The target was the large ribosomal subunit protein uL29 of Thioalkalivibrio sulfidiphilus.

Target sequence: MKASELREKNNEELKKELLELLREQFGLRMQRGAGQLARPDRFSKIRKDIARIKTVMNERSVAGE

Starting nanobody, numbered sequentially along its chain: QVQLVESGGGLVQVGGSLRLSCVVSGSIDSLGIMGWYRQAPGKRREMVADIYRLGSTDYAGSVKGRFTISRDNAKKTSYLQMNNVKPEDTGVYYCRLDSGGAYWGQGTQVTVSS

A model of the two together, with the target as the first chain:
């Protein structure tokens, strides 16, 4: 999902998406610790998605202040 | 408990199309990475496609341009659209969900006939 599509979502939706991605990241870390992470590029994709959401949320916090 | 149920498998002619579905049921609040894997007789299970929560995708090189993964988060479902199928696409197709841990379906047979 592109940043432009994320900007169509309200802050509550973005917060929900962020929490879900953080939960997934935690799950990937547990798989890694157990030696079960079959695709390391998944970790990179999740980090990029988290960063995109945080960027959009930060843009709005600054603008709405 | 979380269950993944595949459907849509069967016999398809070379060059034909088939659509697989995977429905996630049970007590799950979060849908992470959804994926499709396949296993041919005598071979290891291999990745076919992944779709991430925000919609980005990855494909095995052997299916790129022919297969499309998609997801419907409201229905807790992933789909694998298989186009222009080849004999080497024959195998058992498993859906996978990453949500705190890894979950697998029981698999659905796809057989490509000439």
């Amino acid at each position: 999902m592109k940043a432009s599509e994320l900007r169509e979502k309200n802050n509550e939706e973005l917060k929900k998406e962020l929490l879900e991605l953080l939960r997934e990241q935690f799950g990937l870390r547990m798989q890694r610790g157990a030696g079960q992470l079959a695709r390391p590029d998944r970790f990179s994709k999740i980090r990029k998605d988290i960063a995109r959401i945080k960027t959009v949320m930060n843009e709005r916090s600054v603008a709405g202040e | 408990q979380v269950q993944l149920v595949e459907s849509g498998g069967g016999l398809v002619q070379v060059g034909g199309s088939l659509r697989l579905s995977c429905v996630v049921s049970g007590s799950i609040d979060s849908l992470g990475i959804m994926g499709w894997y396949r296993q041919a007789p005598g071979k290891r299970r291999e990745m076919v496609a992944d779709i991430y929560r925000l919609g980005s995708t990855d494909y095995a090189g052997s299916v790129k341009g022919r297969f499309t993964i998609s997801r419907d988060n409201a229905k807790k479902t992933s789909y694998l659209q298989m186009n222009n199928v080849k004999p080497e696409d024959t195998g058992v197709y498993y859906c996978r969900l990453d949500s705190g841990g890894a979950y697998w379906g029981q698999g659905t047979q796809v057989t490509v006939s000439s």

All structures and binding outcomes described here were computed, and none was measured.

## Mutant 1: positions 53 and 54

The replacements R53→T and L54→K, in the nanobody's CDR2, gave a poorer predicted binder than the starting design, which remained the incumbent. R53 had formed a salt bridge with target E17, while L54 had nestled among target M1, L21, D49 and I53. The mutant could not be placed reliably. A charged lysine plausibly suited that largely hydrophobic patch badly, but its effect was not separated from the loss of arginine.

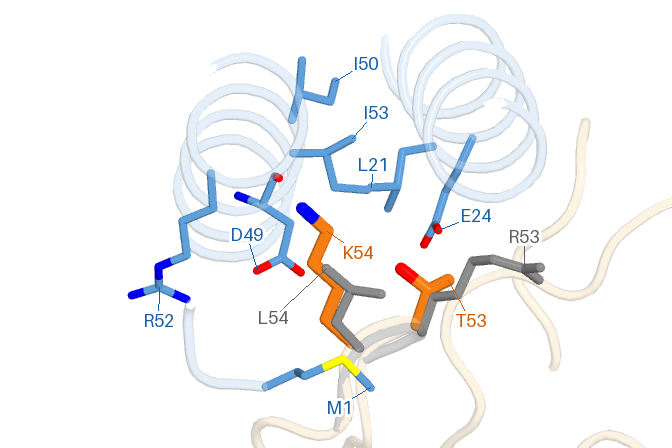
R53→T and L54→K laid onto the earlier pose near target M1, L21, D49 and I53, with old side chains gray, new ones orange and target residues blue. Only one of the repeated predictions is pictured each time, with dashes for its possible hydrogen bonds; the description keeps to bonds found in a majority of the models.

## Mutant 2: positions 29 and 96

With D29→F and R96→Q, predicted affinity was higher, and this mutant became the incumbent. In CDR1, F29 lay against target R23, which the aspartate had only grazed. In CDR3, R96 had hydrogen-bonded to target Q31 but stood near the positive target R42; neutral Q96 hydrogen-bonded to R42 instead. Binder I33 also gained contact with target I46. Relief of repulsion, added packing or both could have been responsible.

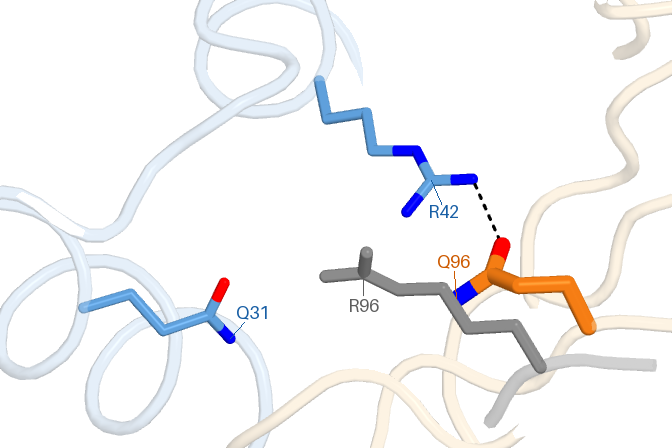
R96→Q beside target Q31 and R42.

## Mutant 3: positions 58 and 100

The predicted effect of D58→K with G100→R was negative, and neither was kept. In CDR2, D58 had paired with target K45 while lying near the like-charged target D41. Lysine paired with D41 but approached target R39, exchanging one repulsion for another on this mixed-charge surface. In CDR3, R100 skimmed target F26, G27, M30 and Q31 without settling against them.

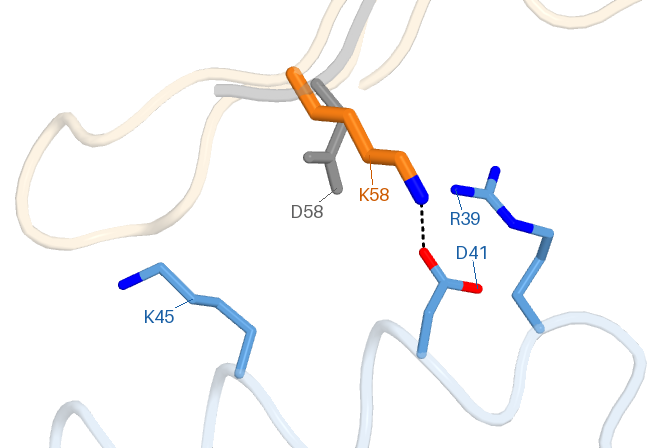
D58→K among target R39, D41 and K45.

## Mutant 4: position 100

G100→S alone made a poorer predicted binder, so glycine stayed. It had brushed target G27 and Q31, whereas serine held no lasting contact. Elsewhere, the backbone of binder G32 gained a hydrogen bond to target E24. The contacts did not readily explain the decline; CDR3 may have relied on glycine's conformational freedom.

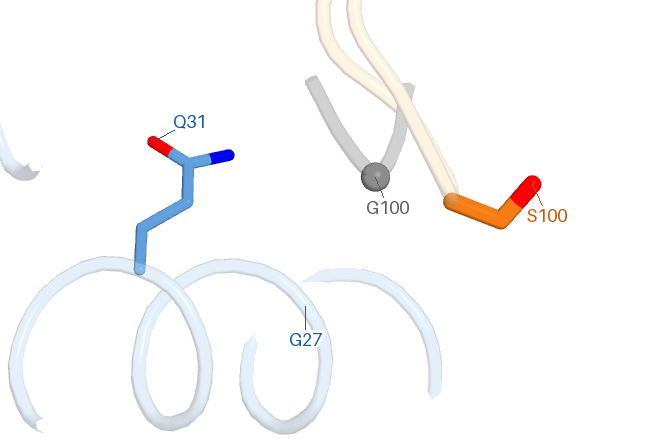
G100→S near target G27 and Q31.

## Mutant 5: position 31

L31→F left predicted affinity essentially unchanged, and the incumbent stood. The CDR1 leucine had made only glancing contact with target E20, while F31 hydrogen-bonded to it through the backbone. In this setting, the added bond brought no evident net benefit.

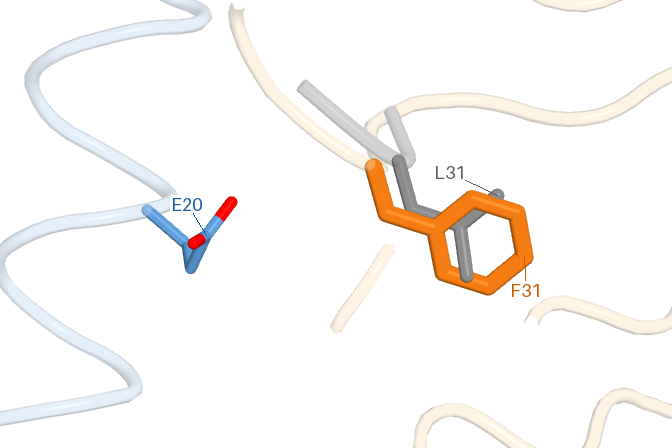
L31→F beside target E20.

## Mutant 6: position 101

The predicted effect of G101→Q was neutral, and it was not adopted. Both residues merely brushed target Q31 from CDR3. Glutamine offered an amide capable of hydrogen bonding, but found no firm partner on the target.

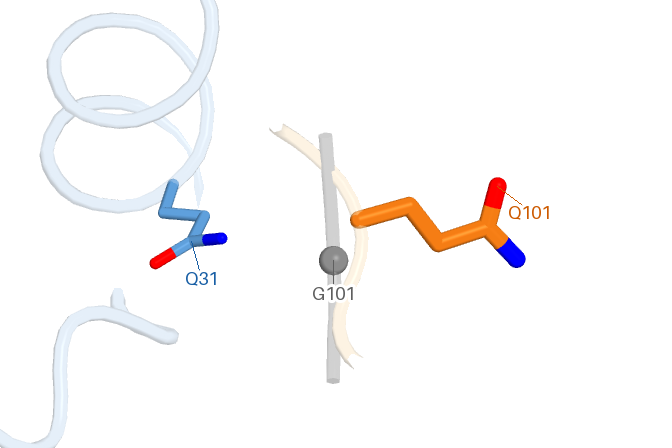
G101→Q near target Q31.

## Mutant 7: position 55

G55→A produced a comparable predicted binder that did not displace the incumbent. The CDR2 glycine had scarcely reached target M1, and alanine made no persistent contact. An extra methyl group was apparently tolerated at this edge of the interface.

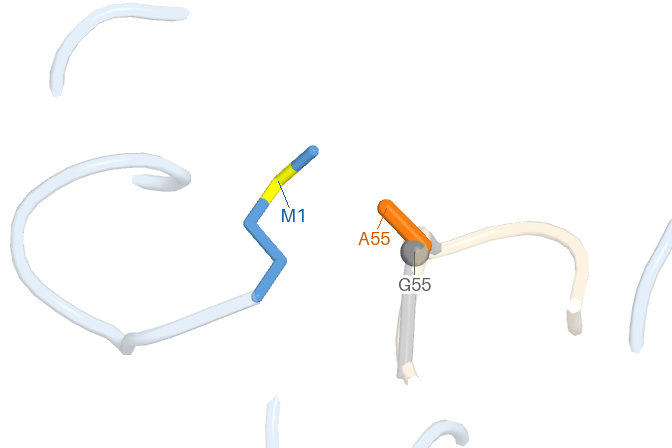
G55→A near target M1.

## Mutant 8: positions 52 and 55

Predicted affinity was lower after Y52→F and G55→L, and both were discarded. F52 retained the tyrosine's packing against target R42, K45 and I46, and L55 came to rest on target M1, so the contacts revealed no obvious loss. The missing hydroxyl may have mattered, or leucine may have strained a loop that had accepted the smaller alanine.

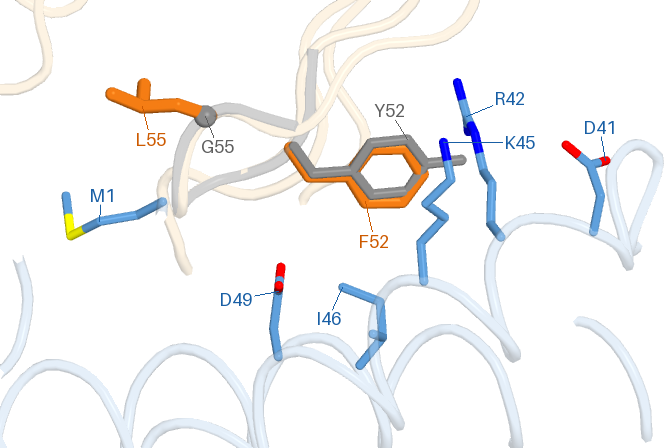
Y52→F and G55→L with target M1, R42, K45 and I46.

## Mutant 9: position 29

F29→Q made little difference to predicted affinity, and phenylalanine was retained. Its ring had rested against target R23, which glutamine only grazed. That this packing could be surrendered so cheaply suggested that an aromatic residue was not essential here.

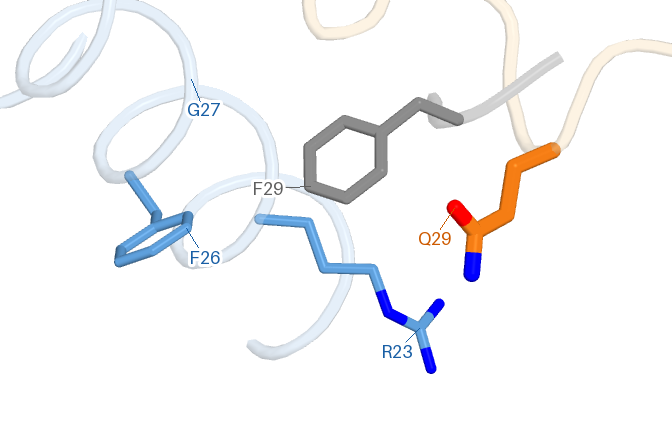
F29→Q alongside target R23, F26 and G27.

## Mutant 10: position 57

T57→P yielded a far poorer predicted binder and was dropped. Threonine had only marginal contact with target K45, yet the mutant had no dependable binding arrangement. The cause was probably structural: proline removes the backbone amide hydrogen and restricts rotation, either of which could have disturbed neighbouring CDR2 residues.

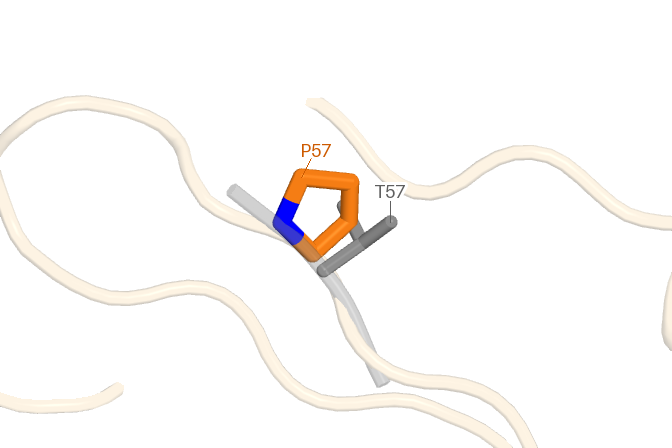
T57→P, with no target residue close enough to be drawn.

## Mutant 11: positions 53 and 56

Together, R53→L and S56→T gave a better predicted binder, which became the incumbent. L53 gave up the salt bridge to target E17 but lay against E17, E20 and L21. Glutamates have nonpolar stems, so such a surface can accommodate leucine despite its charge.

S56 had hardly engaged the target, whereas T56 hydrogen-bonded to target D49 and the backbone of target M1. Binder L31 also gained packing and a backbone hydrogen bond with target E20, although binder D50 now lay near the like-charged target D41. Neither replacement could be credited separately.

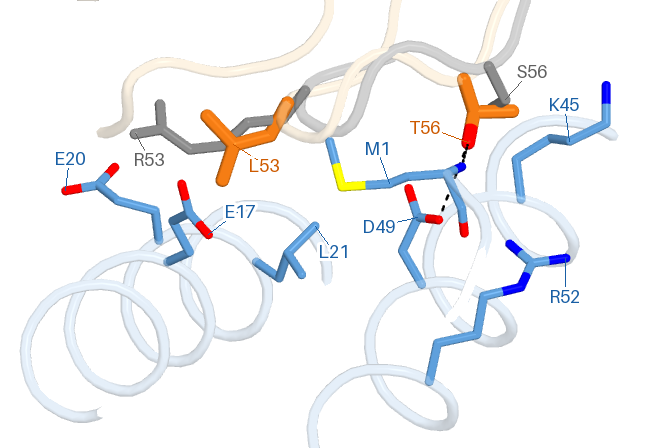
R53→L and S56→T with target M1, E17, E20, L21 and D49.

## Mutant 12: position 31

The predicted effect of L31→Y was strongly negative, leaving the incumbent in place. Leucine had engaged target E20 through both packing and a backbone hydrogen bond, while the tyrosine mutant could not be positioned with confidence. Its polar hydroxyl may have been poorly accommodated, though there were no reliable contacts to confirm this.

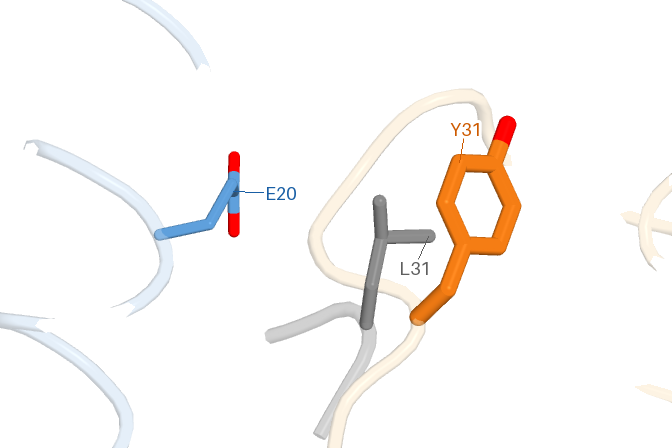
L31→Y beside target E20.

## Mutant 13: positions 29 and 53

Restoring two starting residues, through F29→D and L53→R, lowered predicted affinity, so F29 and L53 stayed. R53 recovered its salt bridge with target E17, but D29 scarcely reached target R23. Binder S30 switched its hydrogen bond from target E24 to E20, and binder L31 lost its hold on E20. The salt bridge apparently did not compensate for this loosening of CDR1, which either replacement might have caused.

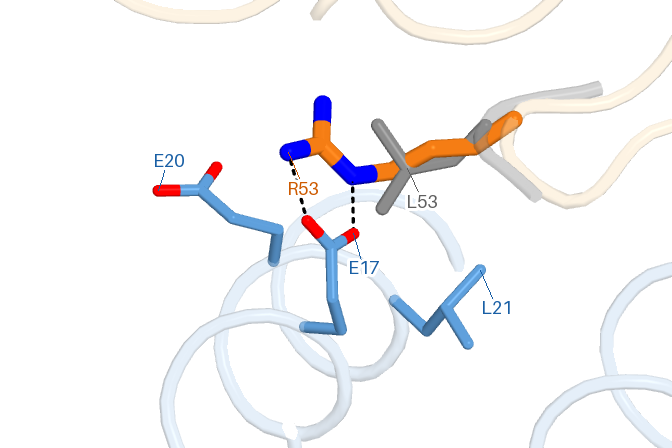
L53→R against target E17, E20 and L21.

## Mutant 14: positions 50 and 53

Predicted affinity was much lower with D50→T and L53→E, and the pair was set aside. No trustworthy complex emerged. Threonine removed the charge through which D50 had formed salt bridges with target R39 and R42, while glutamate introduced a negative charge where L53 had met target E17 and E20. Lost attraction and new repulsion were both plausible causes.

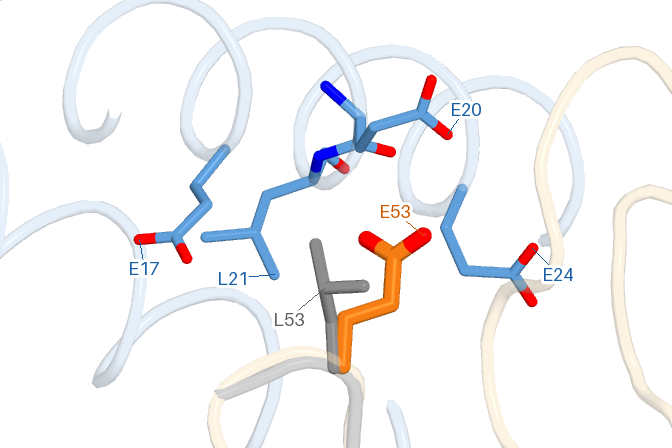
L53→E laid onto the earlier pose near target E17, E20, L21 and E24.

## Mutant 15: positions 30 and 32

S30→R combined with G32→P made a much poorer predicted binder, and the incumbent remained. S30 had hydrogen-bonded to target E24, with G32 in light contact with the same residue. The mutant's placement was uncertain. Although arginine could in principle pair with glutamate, its bulk or proline's rigidity may have kept CDR1 from approaching the helix.

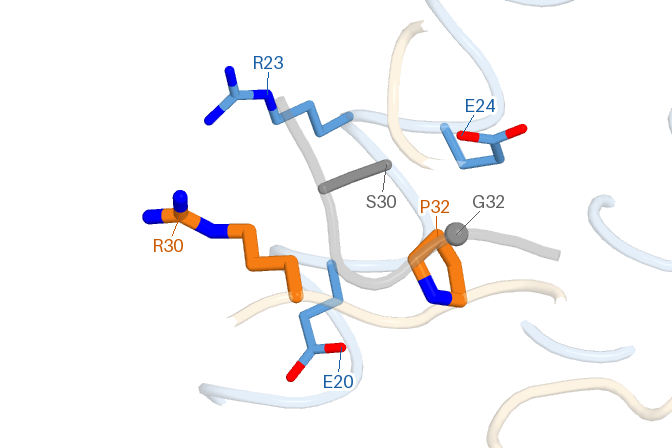
S30→R and G32→P near target E20, R23 and E24.

## Mutant 16: position 31

L31→F, now made alongside L53 and T56, had a positive predicted effect and supplied the new incumbent. F31 preserved leucine's contacts with target E20 and added a backbone hydrogen bond to target E24. The backbone of binder G32 also bonded to E24, and binder S30 settled against target R23 and E24. In exchange, binder T56 lost its hydrogen bond to target D49, and binder D98 its salt bridge to target R42.

Phenylalanine seemed to help by seating the loop more closely. Since the same replacement had been neutral in mutant 5, its value apparently depended on the intervening CDR2 changes. The contrast with mutant 12 pointed to tyrosine's hydroxyl, more than its ring, as the liability.

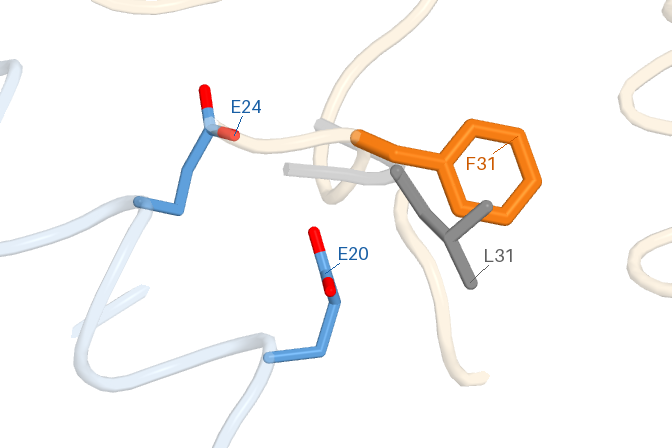
L31→F beside target E20 and E24.

## Mutant 17: positions 32 and 33

With G32→H and I33→N, predicted affinity was far lower, and neither was retained. The G32 backbone had bonded to target E24, and I33 had fitted against target E24, R42 and I46. The mutant had no reliable placement. Histidine may have crowded the close backbone approach, or polar asparagine may have been a poor substitute for isoleucine's nonpolar surface.

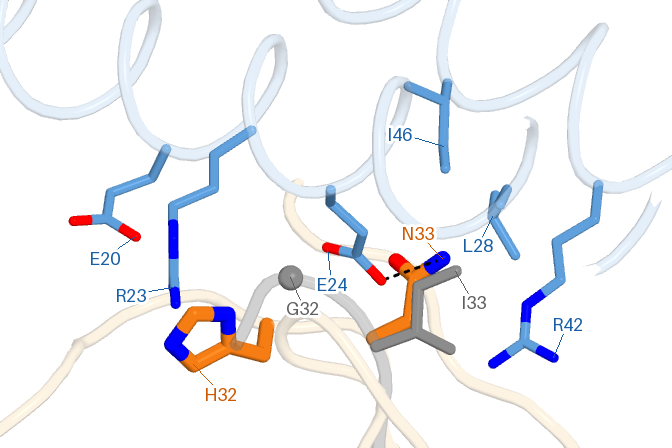
G32→H and I33→N with target E24, L28, R42 and I46.

## Mutant 18: positions 56 and 101

T56→P with G101→Y had a large negative predicted effect, and the incumbent was unchanged. T56 had hydrogen-bonded to the backbone of target M1, but the mutant's contacts could not be established. Proline removed a hydroxyl and may have distorted CDR2. Position 101 had earlier tolerated glutamine, although that did not rule out harm from the bulkier tyrosine.

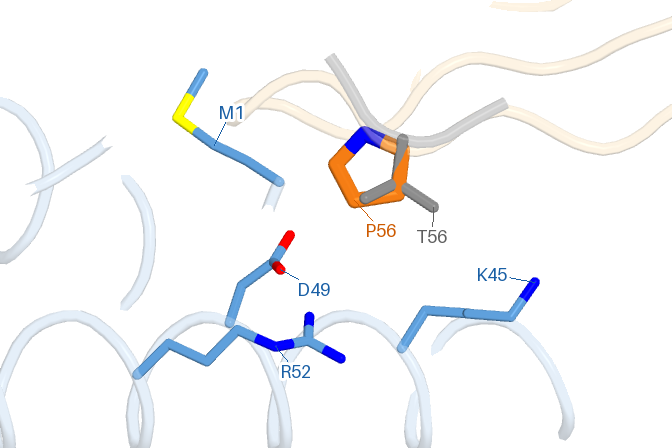
T56→P laid onto the earlier pose near target M1, K45, D49 and R52.

## The resulting design

Mutant 16 was the best design overall, carrying D29→F, L31→F, R53→L, S56→T and R96→Q. It was a far better predicted binder than the starting nanobody, with an interface modelled at moderate confidence.

Final sequence: QVQLVESGGGLVQVGGSLRLSCVVSGSIFSFGIMGWYRQAPGKRREMVADIYLLGTTDYAGSVKGRFTISRDNAKKTSYLQMNNVKPEDTGVYYCQLDSGGAYWGQGTQVTVSS

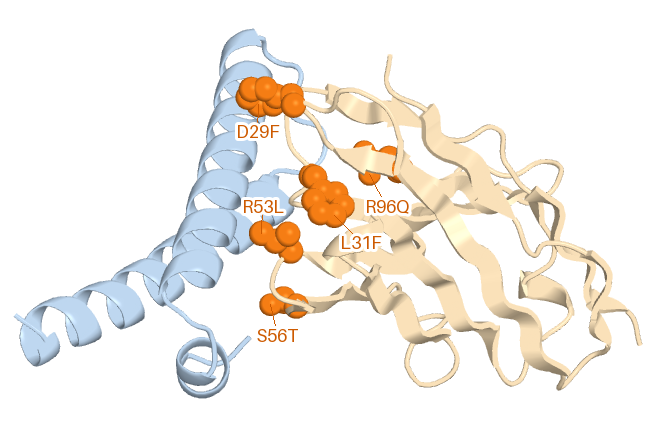
The whole final complex, with the target pale blue, the binder pale orange and side chains that differ from the start as orange spheres.

## What the predictions favored

Along target E20, R23 and E24, the predictions favored a closely seated CDR1, with phenylalanine at binder position 31, small residues at 30 and 32, and hydrophobic I33. Position 29 accepted phenylalanine or glutamine. In CDR2, leucines at 53 and 54 covered the patch around target L21, T56 offered a hydrogen bond to target M1, and Y52 lay across target R42, K45 and I46.

The target's basic residues were best met by acidic or neutral polar partners: binder D50 for R39 and R42, D58 for K45, and Q96 for R42. Apart from position 31 and the tolerance at 29, these preferences rested on paired replacements and modelled contacts.

The predictions argued against tyrosine at binder position 31, proline at 57 and giving up glycine at 100. Less directly, they disfavored proline at 32 or 56, charged residues at 53 or 54, and removal of the acid at 50 or 58.